# Side-chain substitutions in a minibinder for archaeal uL23

The target is the archaeal large ribosomal subunit protein uL23.

Target sequence: MKRTIILEKVKATEKVVRQIETENVLVFVVDRSISKPEIKKEVENVFDVEVQKVRTHTSKNKKIAYVKLKPEFVAADVATKLGVI

Starting minibinder: SEEEFDDRLLELVDAFEEIRKKNPDKSPVEILQLALERNPKLRSFFSSTVRKAVKGEVDLQVVNAALAAMVDTEKEYAELTRYFNEQKKIAAAQ

Co-folded model of the target and the binder:
């Protein structure tokens, strides 16, 4: 449920993404309560990738997660596999 | 700055959600328009973001992530992105 909701939102956003990865980063907006380790685990499990680091920008209720993939993985390829590009 | 942009973007998401809670039957475009009408700073931010998108000066992945966070379905997301693209066309003609 939680994992599916996050993916559905990403799937809906990426239909016309032109500039995903100047820095090999996937971007999500998630609930504030979701921690960096949880974001890393979810992204790795769902996309079958390895995450190098997660940076977040947190507000009152939400956070923006900038998820940098390890060099062996390409963010654009992940987005294509999801059908969001 | 990037942090200031992120702050404003998340403020817009929060404003959208607050209006949606009180107006569950309104379309996502109607809810967005109400959020912008009620908050001049968010309206200015949205206009600036549209203009930056026309110039390629904003990360569309970040914008799209915020639009996706506002809604629950692909149909609703398509409505918001169509509206955003229409605003880009209007801005480009000016």
């Amino acid at each position: 449920m939680k994992r599916t909701i996050i993916l559905e939102k990403v799937k809906a956003t990426e239909k016309v993404v032109r500039q995903i990865e100047t820095e090999n980063v996937l971007v999500f907006v998630v609930d504030r309560s979701i921690s960096k380790p949880e974001i890393k685990k979810e992204v790795e499990n769902v996309f079958d990738v390895e995450v190098q680091k997660v940076r977040t920008h947190t507000s009152k209720n939400k956070k923006i997660a900038y998820v940098k993939l390890k060099p062996e993985f390409v963010a654009a390829d992940v987005a294509t596999k999801l059908g969001v590009i | 700055s990037e942090e200031e942009f992120d702050d404003r973007l998340l403020e817009l998401v929060d404003a959208f959600e607050e209006i949606r809670k009180k107006n569950p039957d309104k379309s996502p475009v109607e809810i967005l328009q109400l959020a912008l009408e009620r908050n001049p700073k968010l309206r200015s931010f949205f206009s600036s973001t549209v203009r930056k998108a026309v110039k390629g000066e904003v990360d569309l992945q970040v914008v799209n992530a915020a639009l996706a966070a506002m809604v629950d379905t692909e149909k609703e997301y398509a409505e918001l992105t169509r509206y955003f693209n229409e605003q880009k066309k209007i801005a480009a003609a000016q």

All structures and outcomes here are computed, and nothing said about binding rests on measurement.

1. The variant E3P/Q61L/K89E scores above the starting design and becomes the incumbent. On binder helix 4, Q61 hydrogen-bonds to the backbone of target V25 and V27; L61 gives up those bonds and lies against target Q19, I20 and V27, a largely nonpolar patch that plausibly suits leucine. On helix 1, P3 loses most of the glutamate's contact with target H57, while position 89 on helix 5 stays unengaged. The pose shifts: binder D14 gains a salt bridge to target K62, and binder L10 and V13 ease off target K63 and K62, respectively. No single substitution can be credited.

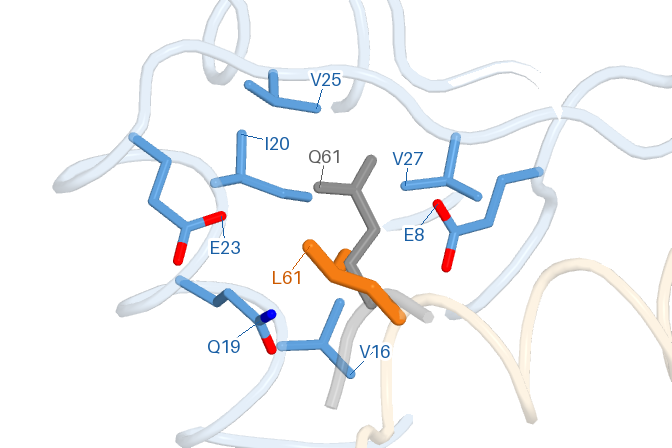
Q61L beside target Q19, I20 and V27, with the old side chain in gray, the new one in orange and target residues in blue. In every panel, a dashed line is a polar contact in that particular model; the discussion ignores those that don't recur across predictions.

2. A65N scores far below the incumbent and is discarded. The methyl group of A65, on helix 4, sits against target V27 and F28, and with asparagine the binder cannot be placed reliably. A larger, polar amide probably finds neither room nor hydrogen-bond partners there.

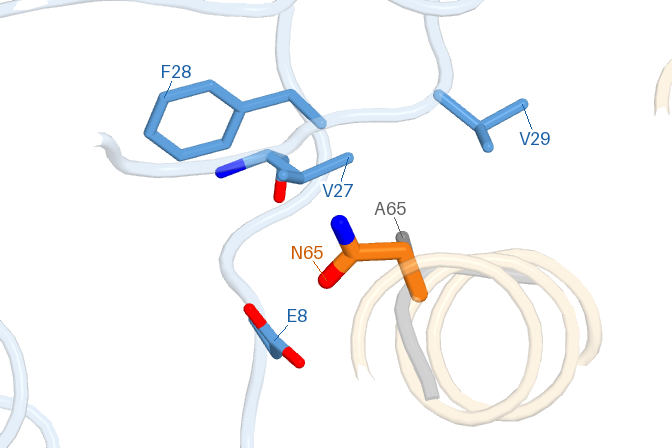
A65N near target V27, F28 and V29, with the variant laid onto the earlier design's pose.

3. Together, G56Y/A66F/A69I score far below the incumbent. Binder G56, in a loop, only grazes target K15; on helix 4, A66 brushes target V29 and A69 rests on it. All three substitutions add bulk, and the variant has no dependable pose. Crowding against the target strand is a reasonable inference, although losing the flexible glycine may also matter.

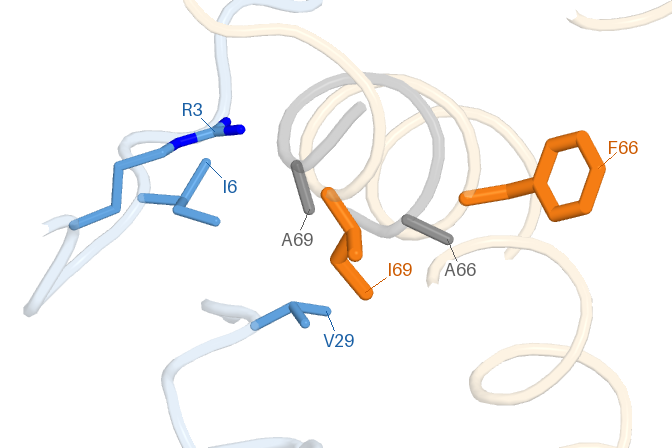
A69I and A66F near target R3, I6 and V29, with the variant overlaid on the earlier pose.

4. With V62L/Y77F, the design scores below the incumbent. On helix 4, V62 contacts target Y66, whereas the longer L62 meets target I64. On helix 5, Y77 lies against target K9 and V10, but F77, lacking the hydroxyl, finds no lasting partner. As the pose shifts, binder V13 regains target K62 and binder D6 loses its hydrogen bond to target Y66. Either substitution could be responsible.

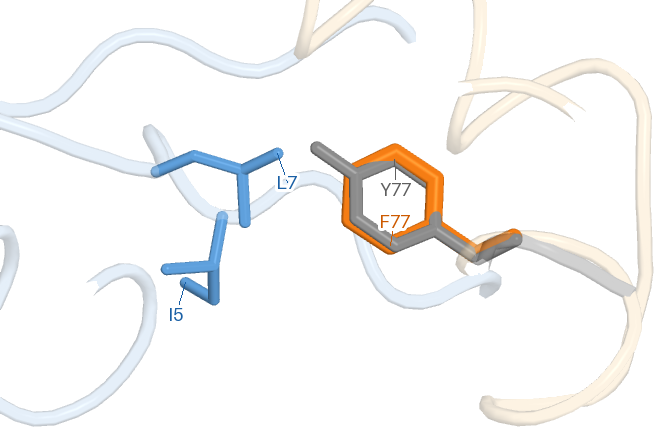
Y77F near target I5 and L7, with the old binder laid onto the new pose.

5. D6A/V13I, both on helix 1, scores below the incumbent. Binder D6 contacts target H57 and I64 and hydrogen-bonds to target Y66, while binder V13 only skims target K62. The variant's placement is uncertain. Alanine may be too short to cover the surface that aspartate occupies, but its effect cannot be separated from that of the bulkier I13.

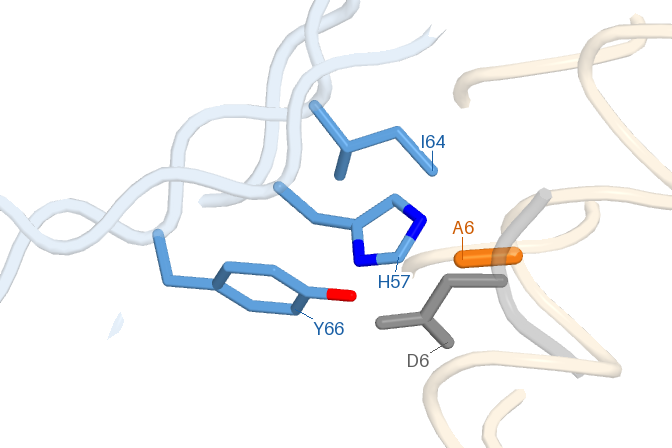
D6A with target H57, I64 and Y66.

6. The variant L10K/V71I/Y77T scores far below the incumbent. Binder L10, on helix 1, nestles among target V29, S59, K62 and I64, so lysine would bring a positive charge into a partly nonpolar site beside another lysine. That is a plausible cause, though no credible pose emerges to support it. The variant also removes the aromatic ring that meets target K9 and V10, and enlarges binder V71, a loop residue at the fringe of target R3.

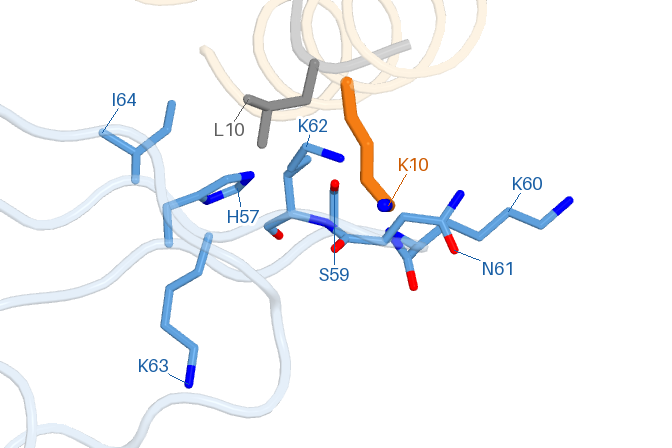
L10K among target S59, K62 and I64, with the variant superposed on the earlier pose.

7. D6I/D7Y scores below the incumbent. These neighboring helix 1 aspartates hydrogen-bond to target Y66 and H57, respectively, and replacing both leaves the binding mode unresolved. Lost hydrogen bonds, a β-branched side chain at binder position 6 and a large ring at position 7 are all possible explanations.

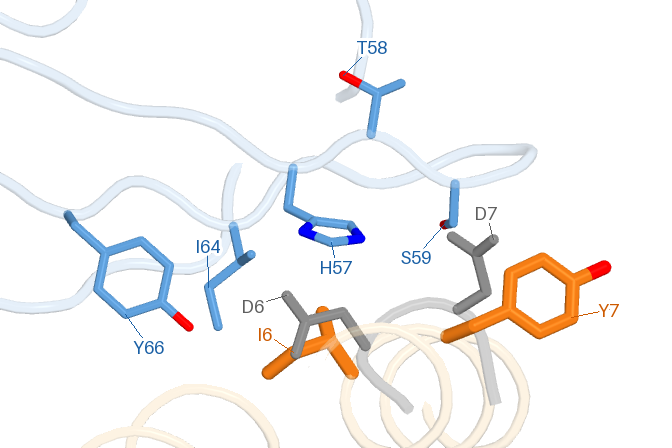
D6I and D7Y beside target H57, S59, I64 and Y66.

8. On its own, D14N scores below the incumbent. Binder D14, on helix 1, hydrogen-bonds to target N61 and forms a salt bridge with target K62. Asparagine is similar in size and can still hydrogen-bond, yet the pose becomes uncertain, which suggests that the negative charge itself matters.

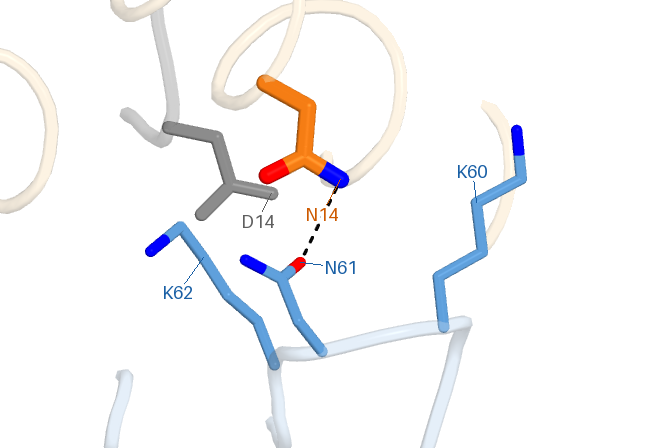
D14N next to target K60, N61 and K62.

9. V62M leaves the design scoring far below the incumbent. Binder V62 rests against target Y66, and methionine yields no trustworthy arrangement of the two chains. Taken with the leucine in variant 4, this suggests that there is little room for a longer side chain at this point on helix 4.

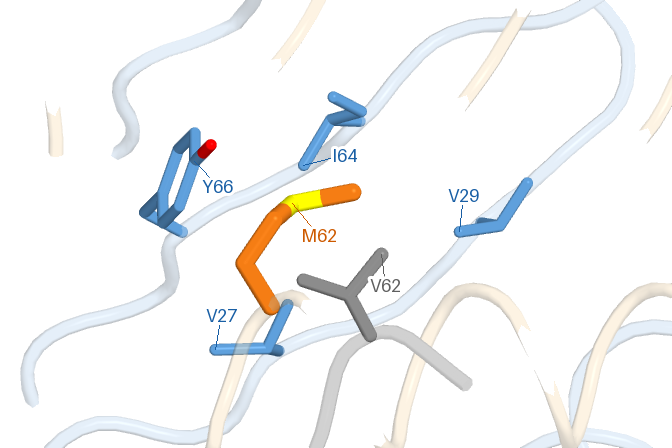
V62M with target V27, V29, I64 and Y66.

10. The combination G56P/L61D/A65V scores far below the incumbent. D61 would put a carboxylate where leucine covers target Q19, I20 and V27, and binder V65 would add branching against target V27 and F28. Proline also constrains the binder loop near target K15. Each could be harmful, and without a well-defined pose their shares remain unknown.

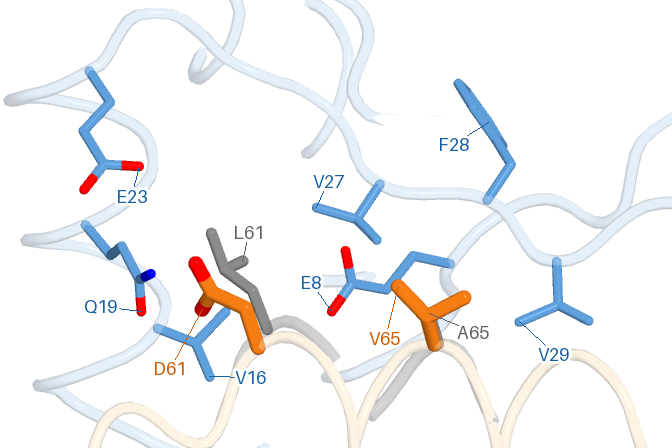
L61D and A65V near target Q19, V27 and F28, with the variant laid onto the earlier pose.

11. A69Q scores far below the incumbent. Binder A69 presents only a methyl group to target V29, and with the long, polar glutamine no convincing complex is predicted. As with A65 one turn earlier, the likely reading is that this face of helix 4 approaches the target too closely for larger residues.

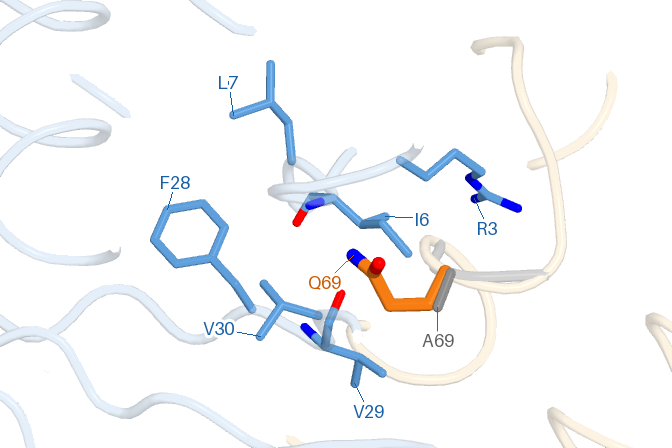
A69Q near target I6, F28, V29 and V30, with the variant overlaid on the earlier pose.

12. D6L/V62P scores above the incumbent, which is still variant 1, and replaces it. Binder L6 keeps the contacts with target H57 and I64 without the hydrogen bond to target Y66, so that bond is dispensable in this setting. Leucine may cover this surface better than alanine or isoleucine, although none was tried alone. Binder P62 makes only glancing contact with target V27, I64 and Y66; proline is compact and often tolerated near the start of a helix. Binder L10 and V13 also recover their contacts with target K63 and K62, respectively. The gain belongs to the pair.

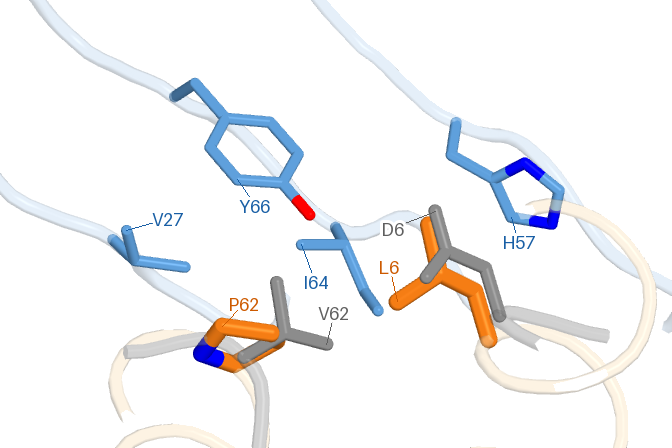
D6L and V62P with target V27, H57, I64 and Y66.

13. E74P/T81V/K88M, all on helix 5, scores above the incumbent and is carried forward. P74 loses the glutamate's faint contact with target G83, while binder V81 and M88 come just within reach of target T13 and A12, respectively, from positions that had no stable partner. Elsewhere, binder L60 loses its contact with target V16. These marginal changes do not explain the improvement.

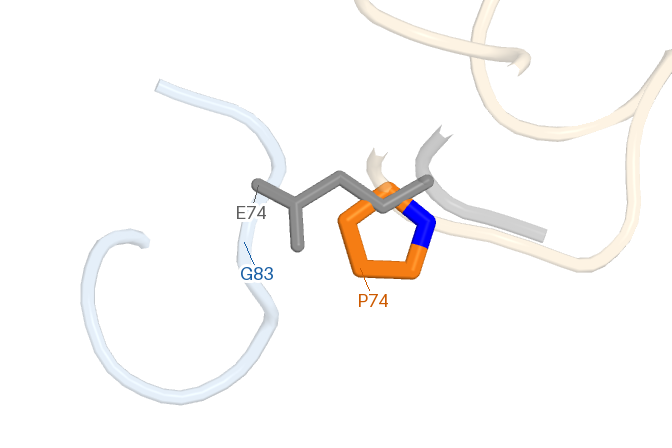
E74P near target G83.

14. The variant D14T/E17L/M88R scores far below the new incumbent. On helix 1, D14 and E17 both form salt bridges with target K62, and D14 also hydrogen-bonds to target N61. Neither replacement carries a charge, and the binder no longer settles into a clear pose. Given the D14N result, losing the acidic pair is a likelier cause than replacing binder M88, which hardly reaches target A12.

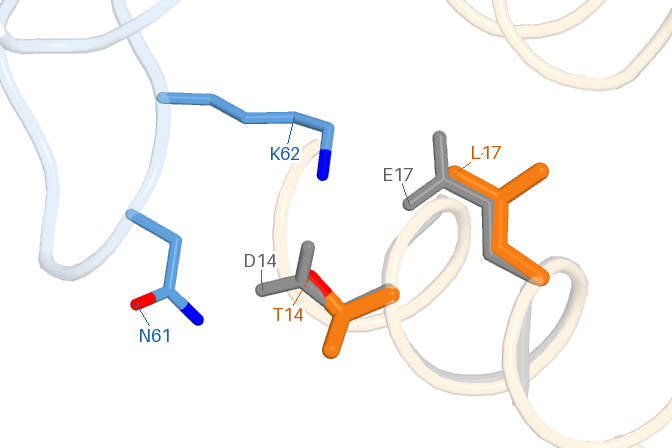
D14T and E17L beside target N61 and K62, with the variant superposed on the earlier pose.

15. With L10Y/N64M/M88F, the design scores far below the incumbent. No reliable pose is found, so any explanation rests on the old contacts. Tyrosine may be too large for the site that binder L10 fills among target V29, S59, K62 and I64. On helix 4, N64 lies against target V16 and hydrogen-bonds to the backbone of target V84, a bond that methionine cannot reproduce. The role of binder F88, at a peripheral position near target A12, is unclear.

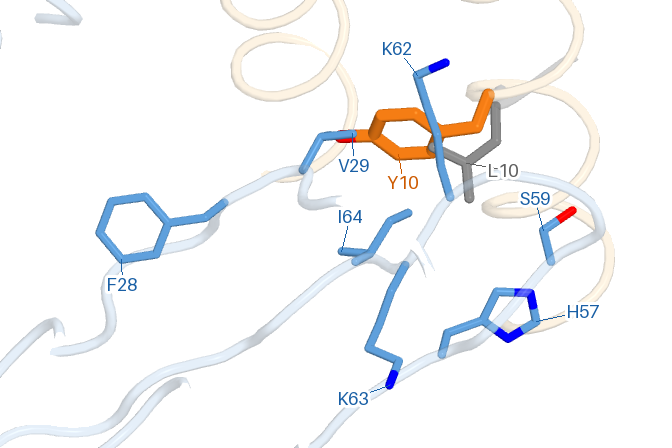
L10Y among target V29, S59, K62 and I64, with the variant laid onto the earlier pose.

16. E11D scores above the incumbent and is retained. Neither acid at this helix 1 position makes persistent contact with the target. Elsewhere, binder D7 gains a hydrogen bond to target S59, and binder Y77 comes to rest on target G83. The benefit appears indirect, and the contacts do not reveal how the shorter side chain brings it about.

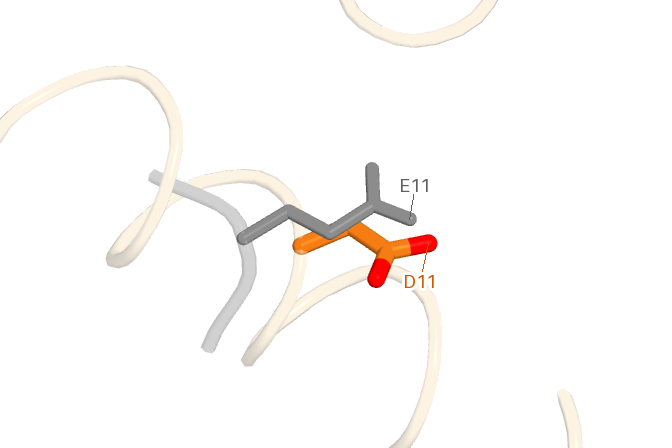
E11D, with no target residue close enough to be drawn.

Variant 16 is the best design overall. It carries E3P/D6L/E11D/Q61L/V62P/E74P/T81V/K88M/K89E, scores far above the starting design and has a confidently predicted interface.

Final minibinder: SEPEFLDRLLDLVDAFEEIRKKNPDKSPVEILQLALERNPKLRSFFSSTVRKAVKGEVDLLPVNAALAAMVDTPKEYAELVRYFNEQMEIAAAQ

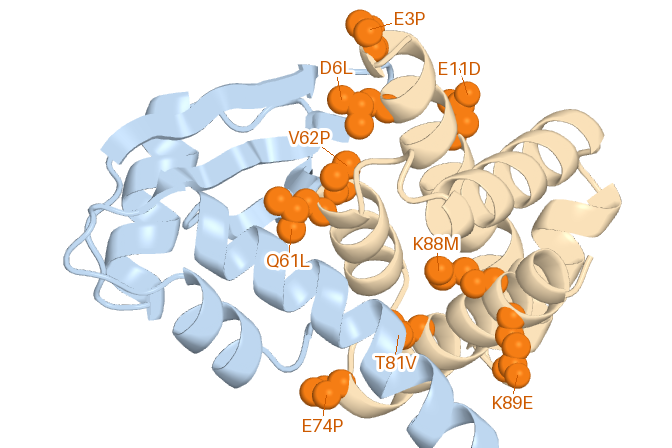
The whole final complex, with the target in pale blue, the binder in pale orange and side chains that differ from the start as orange spheres.

On binder helix 1, the predictions favor nonpolar side chains interspersed with acids. In the final model, L6 covers target H57 and I64, L10 fills the site bounded by target V29, S59, K62 and I64, and V13 leans on target K62. Binder D7 hydrogen-bonds to target H57 and S59, while binder D14 and E17 pair with target K62. The clearest evidence for a negative charge is at binder position 14.

On binder helix 4, they favor leucine at 61 against target I20 and V27, a compact residue at 62, and alanine at 65 and 69 facing target V27 and V29. Binder D59 and L60 engage the target helix bearing K15, V16 and Q19. Binder N64, A68, P74 and Y77 hold the target's C-terminal tail, with N64 and Y77 hydrogen-bonding to the backbone of target V84, although none of these positions was varied alone.

The substitutions most clearly disfavored for predicted binding are larger polar residues at binder positions 65 and 69, a long side chain at 62, and loss of charge at 14. Combined variants also argue, less directly, against charged or bulky aromatic residues at 10, an acid at 61, and removal of the hydrogen-bonding groups at 64 and 77.